Student: The target is a HigA family addiction module antidote protein from the Telluria group.

Its sequence is: MRTRLEEIHPGEILLAEFLQPLGLTISQLAQEIEVGQEVLATVVDRREAITADLAQRLGKRFKVSAQFWLNLQAEYDKRMLLGHLLP

The starting nanobody is: QVQLVESGGGLVQAGGSLRLSCAASGFTFSINIMWWYRQAPGKEREWVAAISGISGRIWYADSVKGRFTISRDNAKNTVYLQMNSLKPEDTAVYYCNVMPYSPDVPSGNYWGQGTQVTVSA

Predicted starting complex, target first:
Amino acid sequence: MRTRLEEIHPGEILLAEFLQPLGLTISQLAQEIEVGQEVLATVVDRREAITADLAQRLGKRFKVSAQFWLNLQAEYDKRMLLGHLLP
Amino acid sequence: QVQLVESGGGLVQAGGSLRLSCAASGFTFSINIMWWYRQAPGKEREWVAAISGISGRIWYADSVKGRFTISRDNAKNTVYLQMNSLKPEDTAVYYCNVMPYSPDVPSGNYWGQGTQVTVSA
């Protein structure tokens, strides 16, 4: 059973607040920011973290700071760590 | 510029309820995600709840799910946290937070001054 559905992953924010409202697909975004589709797909699917490089590319594309994405990732990582350490 | 002002904290008995408000100004409230955090003495600040500006999504930390309800009123530039079934472990300073998208506001992580919630056994 997956107990982390309530934790906010940066990929969920990217999908819900940016891609869907703009009508922008993963394929289109990958092309625009020059990254592999798998890089974005795995982040959107909450399987991989946002790297510093990806955060910069996303920040530039959506006119938010790279630190916005890095803060979201750091908070998610902290919550996931606490979930593994607490009963 | 960016200002977040929390209110509604206080002393309440376990099992009781409180409603927190956060009045926001200096940025485009309706498009931004609004966050609630809390910090108990001697502990790190922890995330509590978030509410989307655009998609209408709402998120809760496991520790408050089912007991707390976040909501927003875009007409009043205000985010709320309704806290029910309060426990002594909910005792903390509660903070409202935003990381604005808009390029017209400096990049940053903005916090209110906090409002104290104290839950007596």

Tutor: All the structures and outcomes we discuss are predicted rather than measured, and real binding may differ.

Student: The first round puts G53T/M99S into the binder, in CDR2 and CDR3. What happens?

Tutor: Predicted binding is far weaker. In the parent, meaning the best design so far, M99 rests against target F68 and N71, while G53 just grazes target E17. The variant cannot be placed reliably, so its contacts are unknown. Serine may leave a gap and threonine may strain the loop, but their effects cannot be separated.

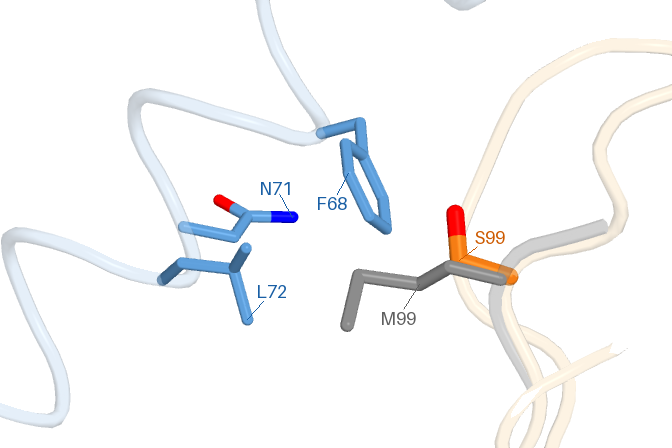
M99S near target F68, N71 and L72, overlaid on the parent's pose, with the old side chain gray, the new one orange and target residues blue. In every panel, a dashed line is a polar contact in that particular model; the description keeps to bonds found in a majority of the models.

Student: What about S52N/Y101T, in the same two loops?

Tutor: That is predicted to bind far worse. The parent's S52 hydrogen bonds to target E17, and its Y101 lies against a hydrophobic patch made of target F18, V64 and F68. No dependable pose emerges for the variant. Threonine may be too short to cover that patch, though the asparagine could also be responsible.

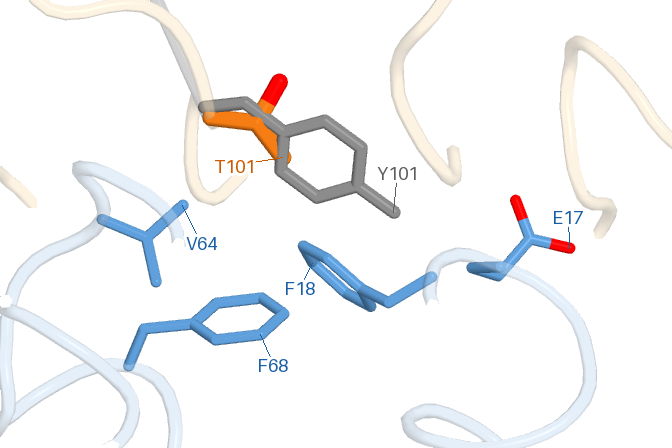
Y101T overlaid on the parent's pose, with target E17, F18, V64 and F68.

Student: How does R57I in CDR2 fare on its own?

Tutor: Predicted affinity falls. Binder R57 leans on target E12 and forms a salt bridge with it. The variant's placement is uncertain, but isoleucine has no charge to offer a carboxylate, so losing that pairing is a likely cause.

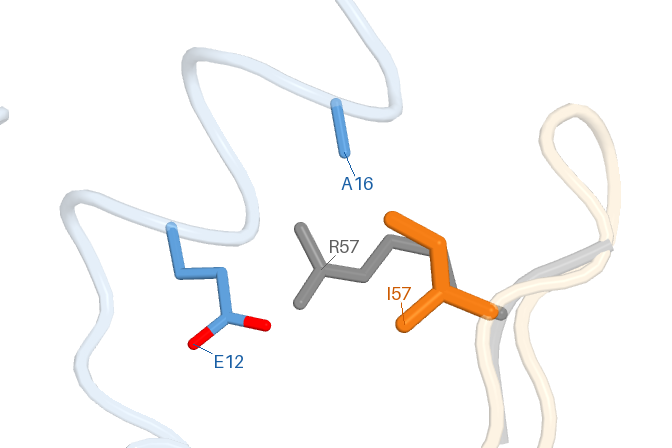
R57I beside target E12 and A16.

Student: And G53D alone?

Tutor: The modelled interface deteriorates sharply, and no trustworthy pose remains. This time the loss belongs to binder position 53. Aspartate would bring a negative charge near target E17, which glycine only brushes. It is also possible that the loop needs glycine's small size or backbone freedom.

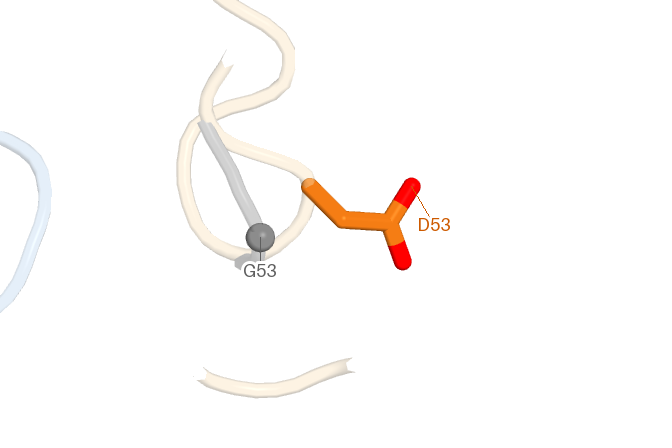
G53D overlaid on the parent's pose, with no target residue near enough to draw.

Student: What does I58T do, further along CDR2?

Tutor: It is inferior by the score. Binder I58 has no consistent contact with the target, and the variant's pose is unresolved, so contacts do not explain the result. The isoleucine may help support the binder's own structure.

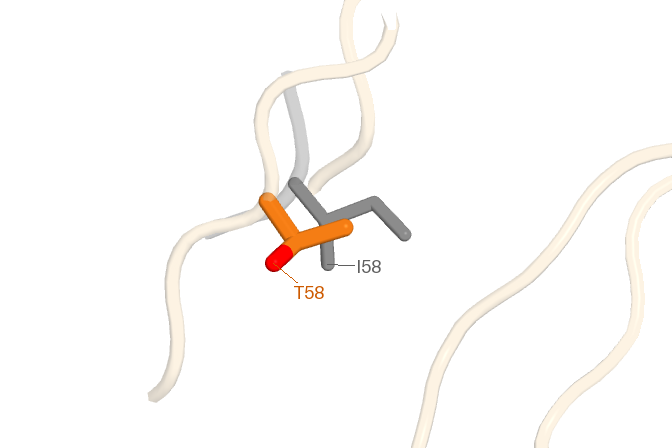
I58T, with no target residue within drawing range.

Student: Next comes I54H/S55N, a pair of CDR2 neighbours.

Tutor: Predicted binding is weaker. In the parent, both backbones hydrogen bond to target E17, and the S55 hydroxyl adds its own bond. I54 also meets target P21, and S55 meets target A16. The new pair may disturb the loop around that glutamate, but without a reliable pose neither replacement can be singled out.

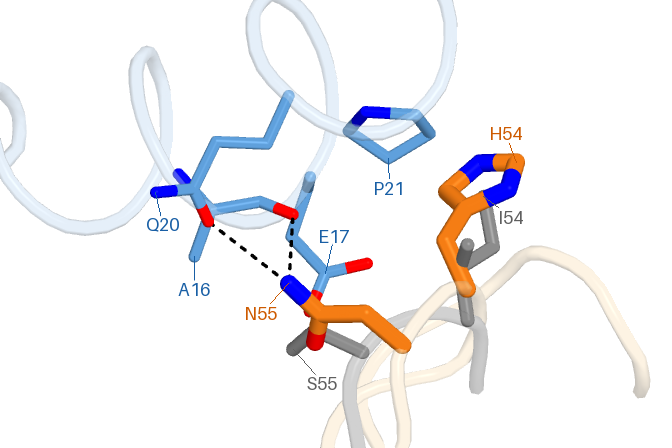
I54H/S55N with target A16, E17, Q20 and P21.

Student: What comes of G53L/R57K?

Tutor: Predicted affinity falls steeply, and the variant has no settled position on the target. Lysine keeps the charge that binder R57 uses to pair with target E12, although its reach and bonding geometry differ. Leucine adds bulk where glycine skims target E17. G53D makes me suspect position 53, but the lysine is not tested alone.

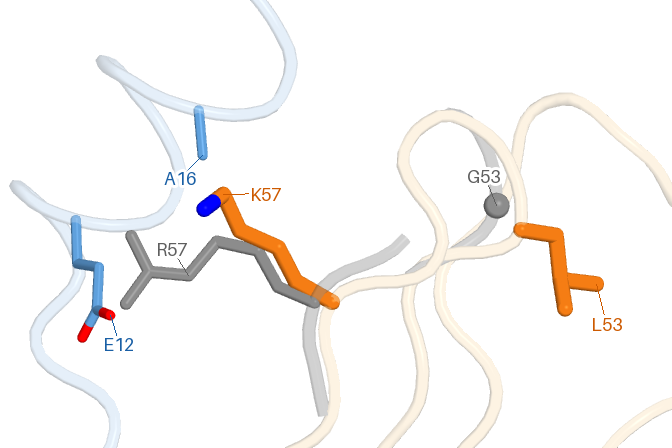
G53L/R57K overlaid on the parent's pose, near target E12 and A16.

Student: And if the replacements are S55L/Y101I?

Tutor: The design is predicted to bind worse, with its pose in doubt. Leucine lacks the hydroxyl that binder S55 offers target E17. Isoleucine is hydrophobic, but it branches close to the backbone and may fit target F18, V64 and F68 less well than tyrosine. Either change could account for the loss.

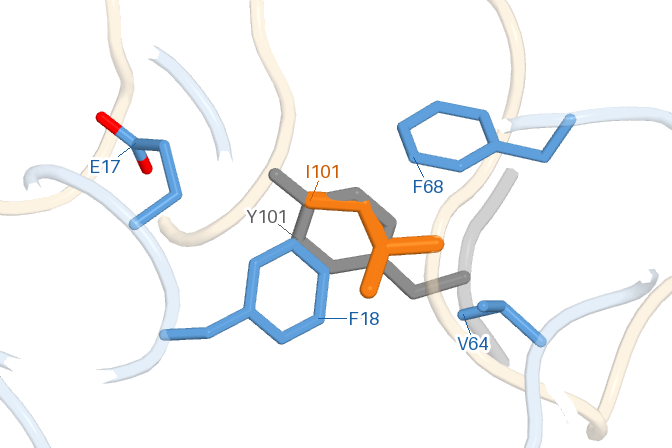
Y101I among target E17, F18, V64 and F68.

Student: What does Y101R give by itself?

Tutor: The modelled interface deteriorates. Arginine is long, but it would put a charged group where the parent's aromatic ring meets target F18, V64 and F68. Burying charge against nonpolar side chains is costly, which is a plausible explanation, though the new contacts cannot be determined.

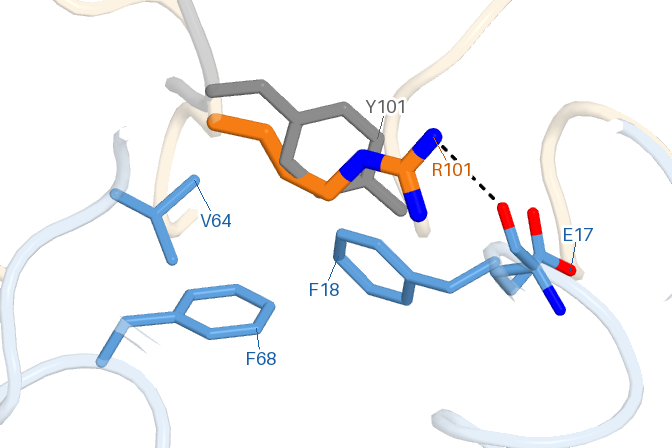
Y101R with target E17, F18, V64 and F68.

Student: Over in CDR1, how does I33R turn out?

Tutor: It is far inferior by the score. Binder I33 nestles against target I13 and E17. You might expect arginine to pair with the glutamate, but no convincing complex appears. My inference is that this space suits a compact nonpolar residue and cannot accommodate a long charged one.

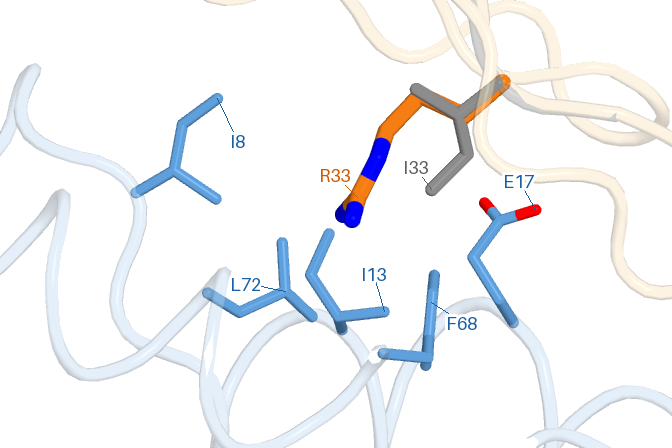
I33R overlaid on the parent's pose, with target I8, I13, E17, F68 and L72.

Student: What about W35I/S55I, spanning CDR1 and CDR2?

Tutor: Predicted binding is much weaker, so the starting design is still the parent. Its W35 lies against target I8 and L72, a nonpolar surface that isoleucine may be too small to span. S55I also removes a hydroxyl that bonds to target E17. With two changes and no reliable pose, their shares are unknown.

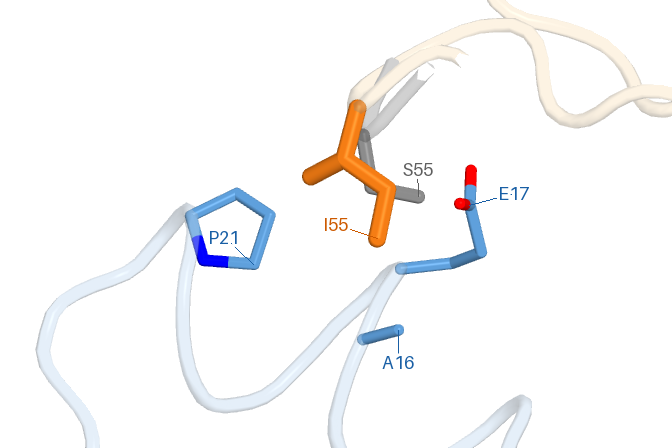
S55I overlaid on the parent's pose, near target A16, E17 and P21.

Student: How does S52G/Y101M compare with that parent?

Tutor: Predicted affinity rises greatly, and both replacements are carried forward. M101 keeps contact with target F18 and F68, though not V64. G52 gives up serine's hydrogen bond and only grazes target E17, but the binder's G53 backbone now bonds to that glutamate. In the framework, Y37 gains a hydrogen bond to target R79, and E44 comes against target L82.

Flexible methionine may mould itself to the phenylalanines, and glycine may let the loop settle around the carboxylate. Neither is tried alone, so the credit goes to the pair.

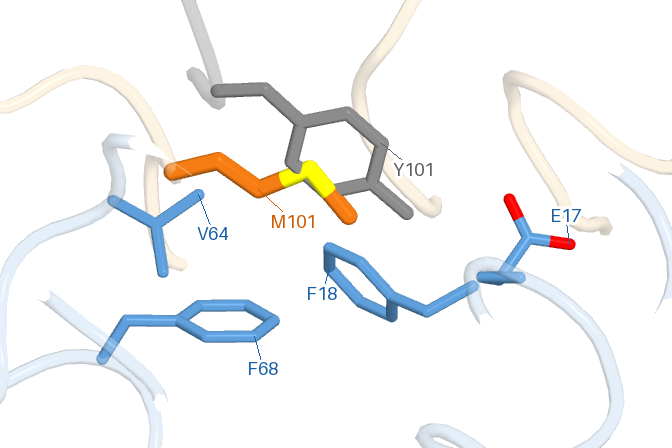
Y101M beside target E17, F18, V64 and F68.

Student: On this new parent, what does I54T/N109S do?

Tutor: It is predicted to bind worse and is dropped. Like isoleucine, T54 makes a backbone hydrogen bond to target E17 and touches P21. In CDR3, N109 hydrogen bonds to target E75, whereas the shorter serine finds no lasting partner. That is the visible loss, although threonine may also offer the proline a poorer nonpolar surface.

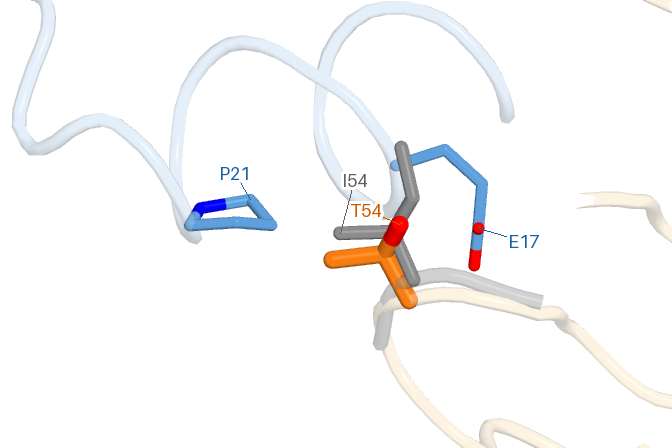
I54T with target E17 and P21.

Student: What happens with S55R alone?

Tutor: The modelled interface improves, and this becomes the parent. Binder position 55 loses both its backbone and side chain hydrogen bonds to target E17, and the arginine lies against target P21 instead. So the serine's bonds are dispensable, at least in this background.

The framework contacts change too. Binder Y37 trades hydrogen bonds to target E75 and R79 for one to E7, and rests against E7 and R79, while binder W47 loses touch with target R79. The gain could come from the proline contact, this rearrangement, or added positive charge near an acidic surface.

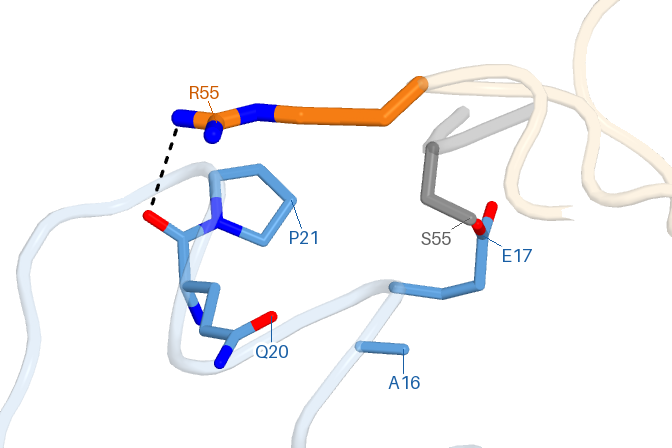
S55R near target A16, E17, Q20 and P21.

Student: And S102D in CDR3?

Tutor: Predicted affinity is about the same, and the parent stays. Binder S102 has no regular partner on the target, and aspartate only brushes target S65. The position seems too peripheral for this change to matter much.

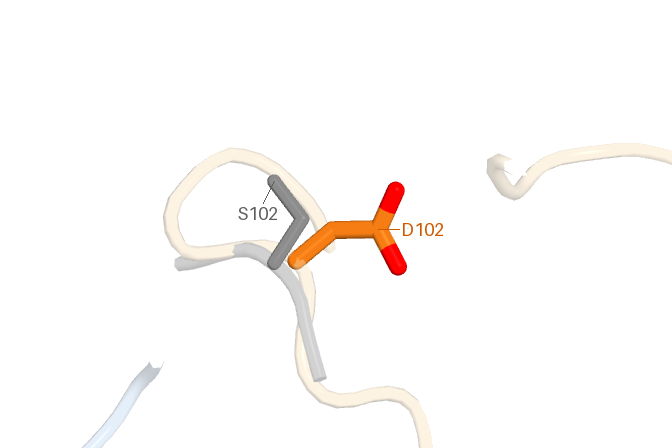
S102D, with no target residue close enough to show.

Student: What is the result of I33V/P103L, in CDR1 and CDR3?

Tutor: Predicted binding is stronger, and both replacements are kept. V33 stays against target E17 but loses I13. Where proline meets only target V64, L103 reaches K63 as well. Target S65 also changes partners, gaining a hydrogen bond from binder S107 and losing a backbone bond with binder M101. Leucine may add useful nonpolar surface and free the loop from proline's constraint, but valine's contribution is not isolated.

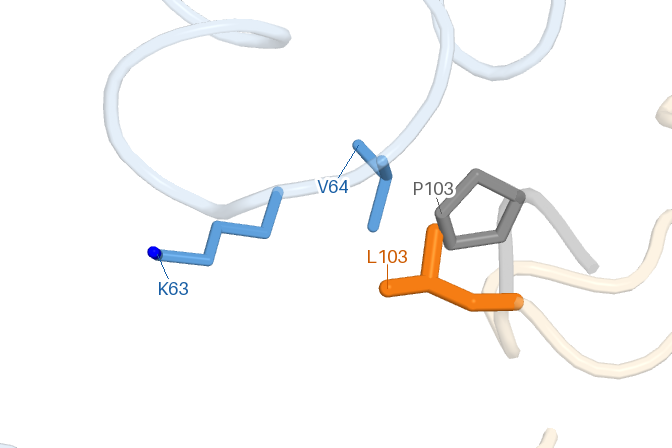
P103L with target K63 and V64, the earlier binder overlaid on the new pose.

Student: How does G52S/G53K fare, back in CDR2?

Tutor: It is predicted to bind far worse, so the parent is retained. S52 regains its hydrogen bond to target E17, and K53 forms a salt bridge with that residue and bonds to its backbone. However, the binder's backbone bonds from positions 53 and 54 to E17 disappear. So do the contact of binder R55 with target P21 and the bond from binder S107 to target S65. The new side chains probably displace the loop, costing more than their attractive contacts return.

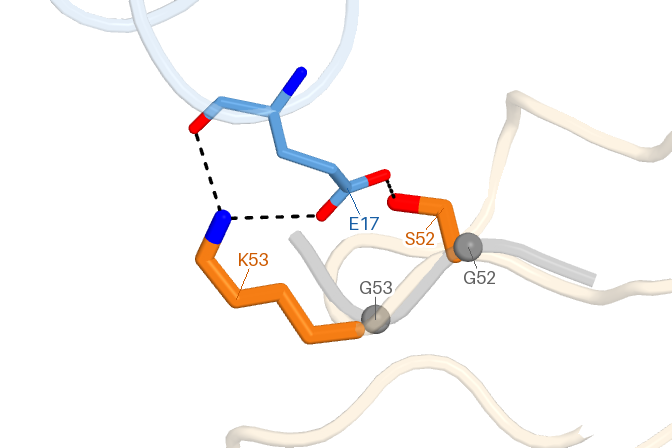
G52S/G53K beside target E17.

Student: Which design is best overall?

Tutor: The one carrying I33V/S52G/S55R/Y101M/P103L. It is predicted to bind far better than the start, and its interface is modelled with confidence.

Its sequence is: QVQLVESGGGLVQAGGSLRLSCAASGFTFSINVMWWYRQAPGKEREWVAAIGGIRGRIWYADSVKGRFTISRDNAKNTVYLQMNSLKPEDTAVYYCNVMPMSLDVPSGNYWGQGTQVTVSA

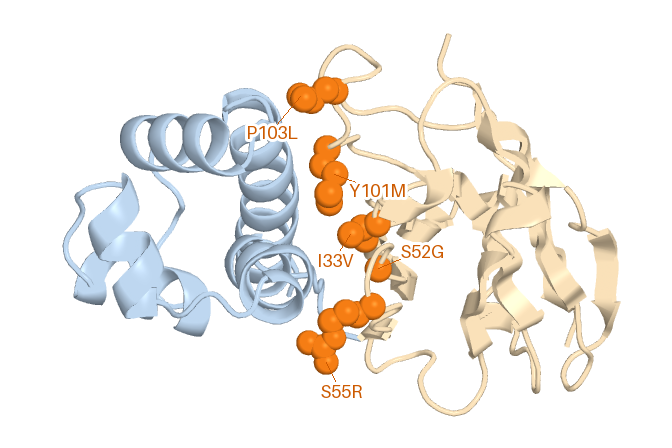
The whole final complex, with the target pale blue, the binder pale orange and side chains that differ from the start as orange spheres.

Student: So what does this target want from a binder?

Tutor: The predictions favor a CDR2 that holds target E17 through the backbone at binder positions 53 and 54, with glycines at 52 and 53. Beside them, they favor I54 and R55 against target P21, and R57 paired with target E12.

They also favor well-fitted hydrophobic side chains: a compact one at binder position 33, tryptophan at 35 against target I8 and L72, methionine at 99 by target N71 and L72, methionine at 101 on target F18 and F68, and leucine at 103 by target K63 and V64. Binder S107, G108 and N109 add hydrogen bonds to target S65, N71 and E75, respectively. Several of these preferences rest on paired replacements. Binder Y37, W47 and W59 cover the region around target E7 and I8, but are never varied.

The predictions argue against arginine at binder position 33 or 101, removing the charge at 57, and threonine at 58. More tentatively, they discourage shortening 35, 99 or 109. The most consistent warning concerns G53: every variant that replaces it is predicted to bind far worse, even one that gains a salt bridge.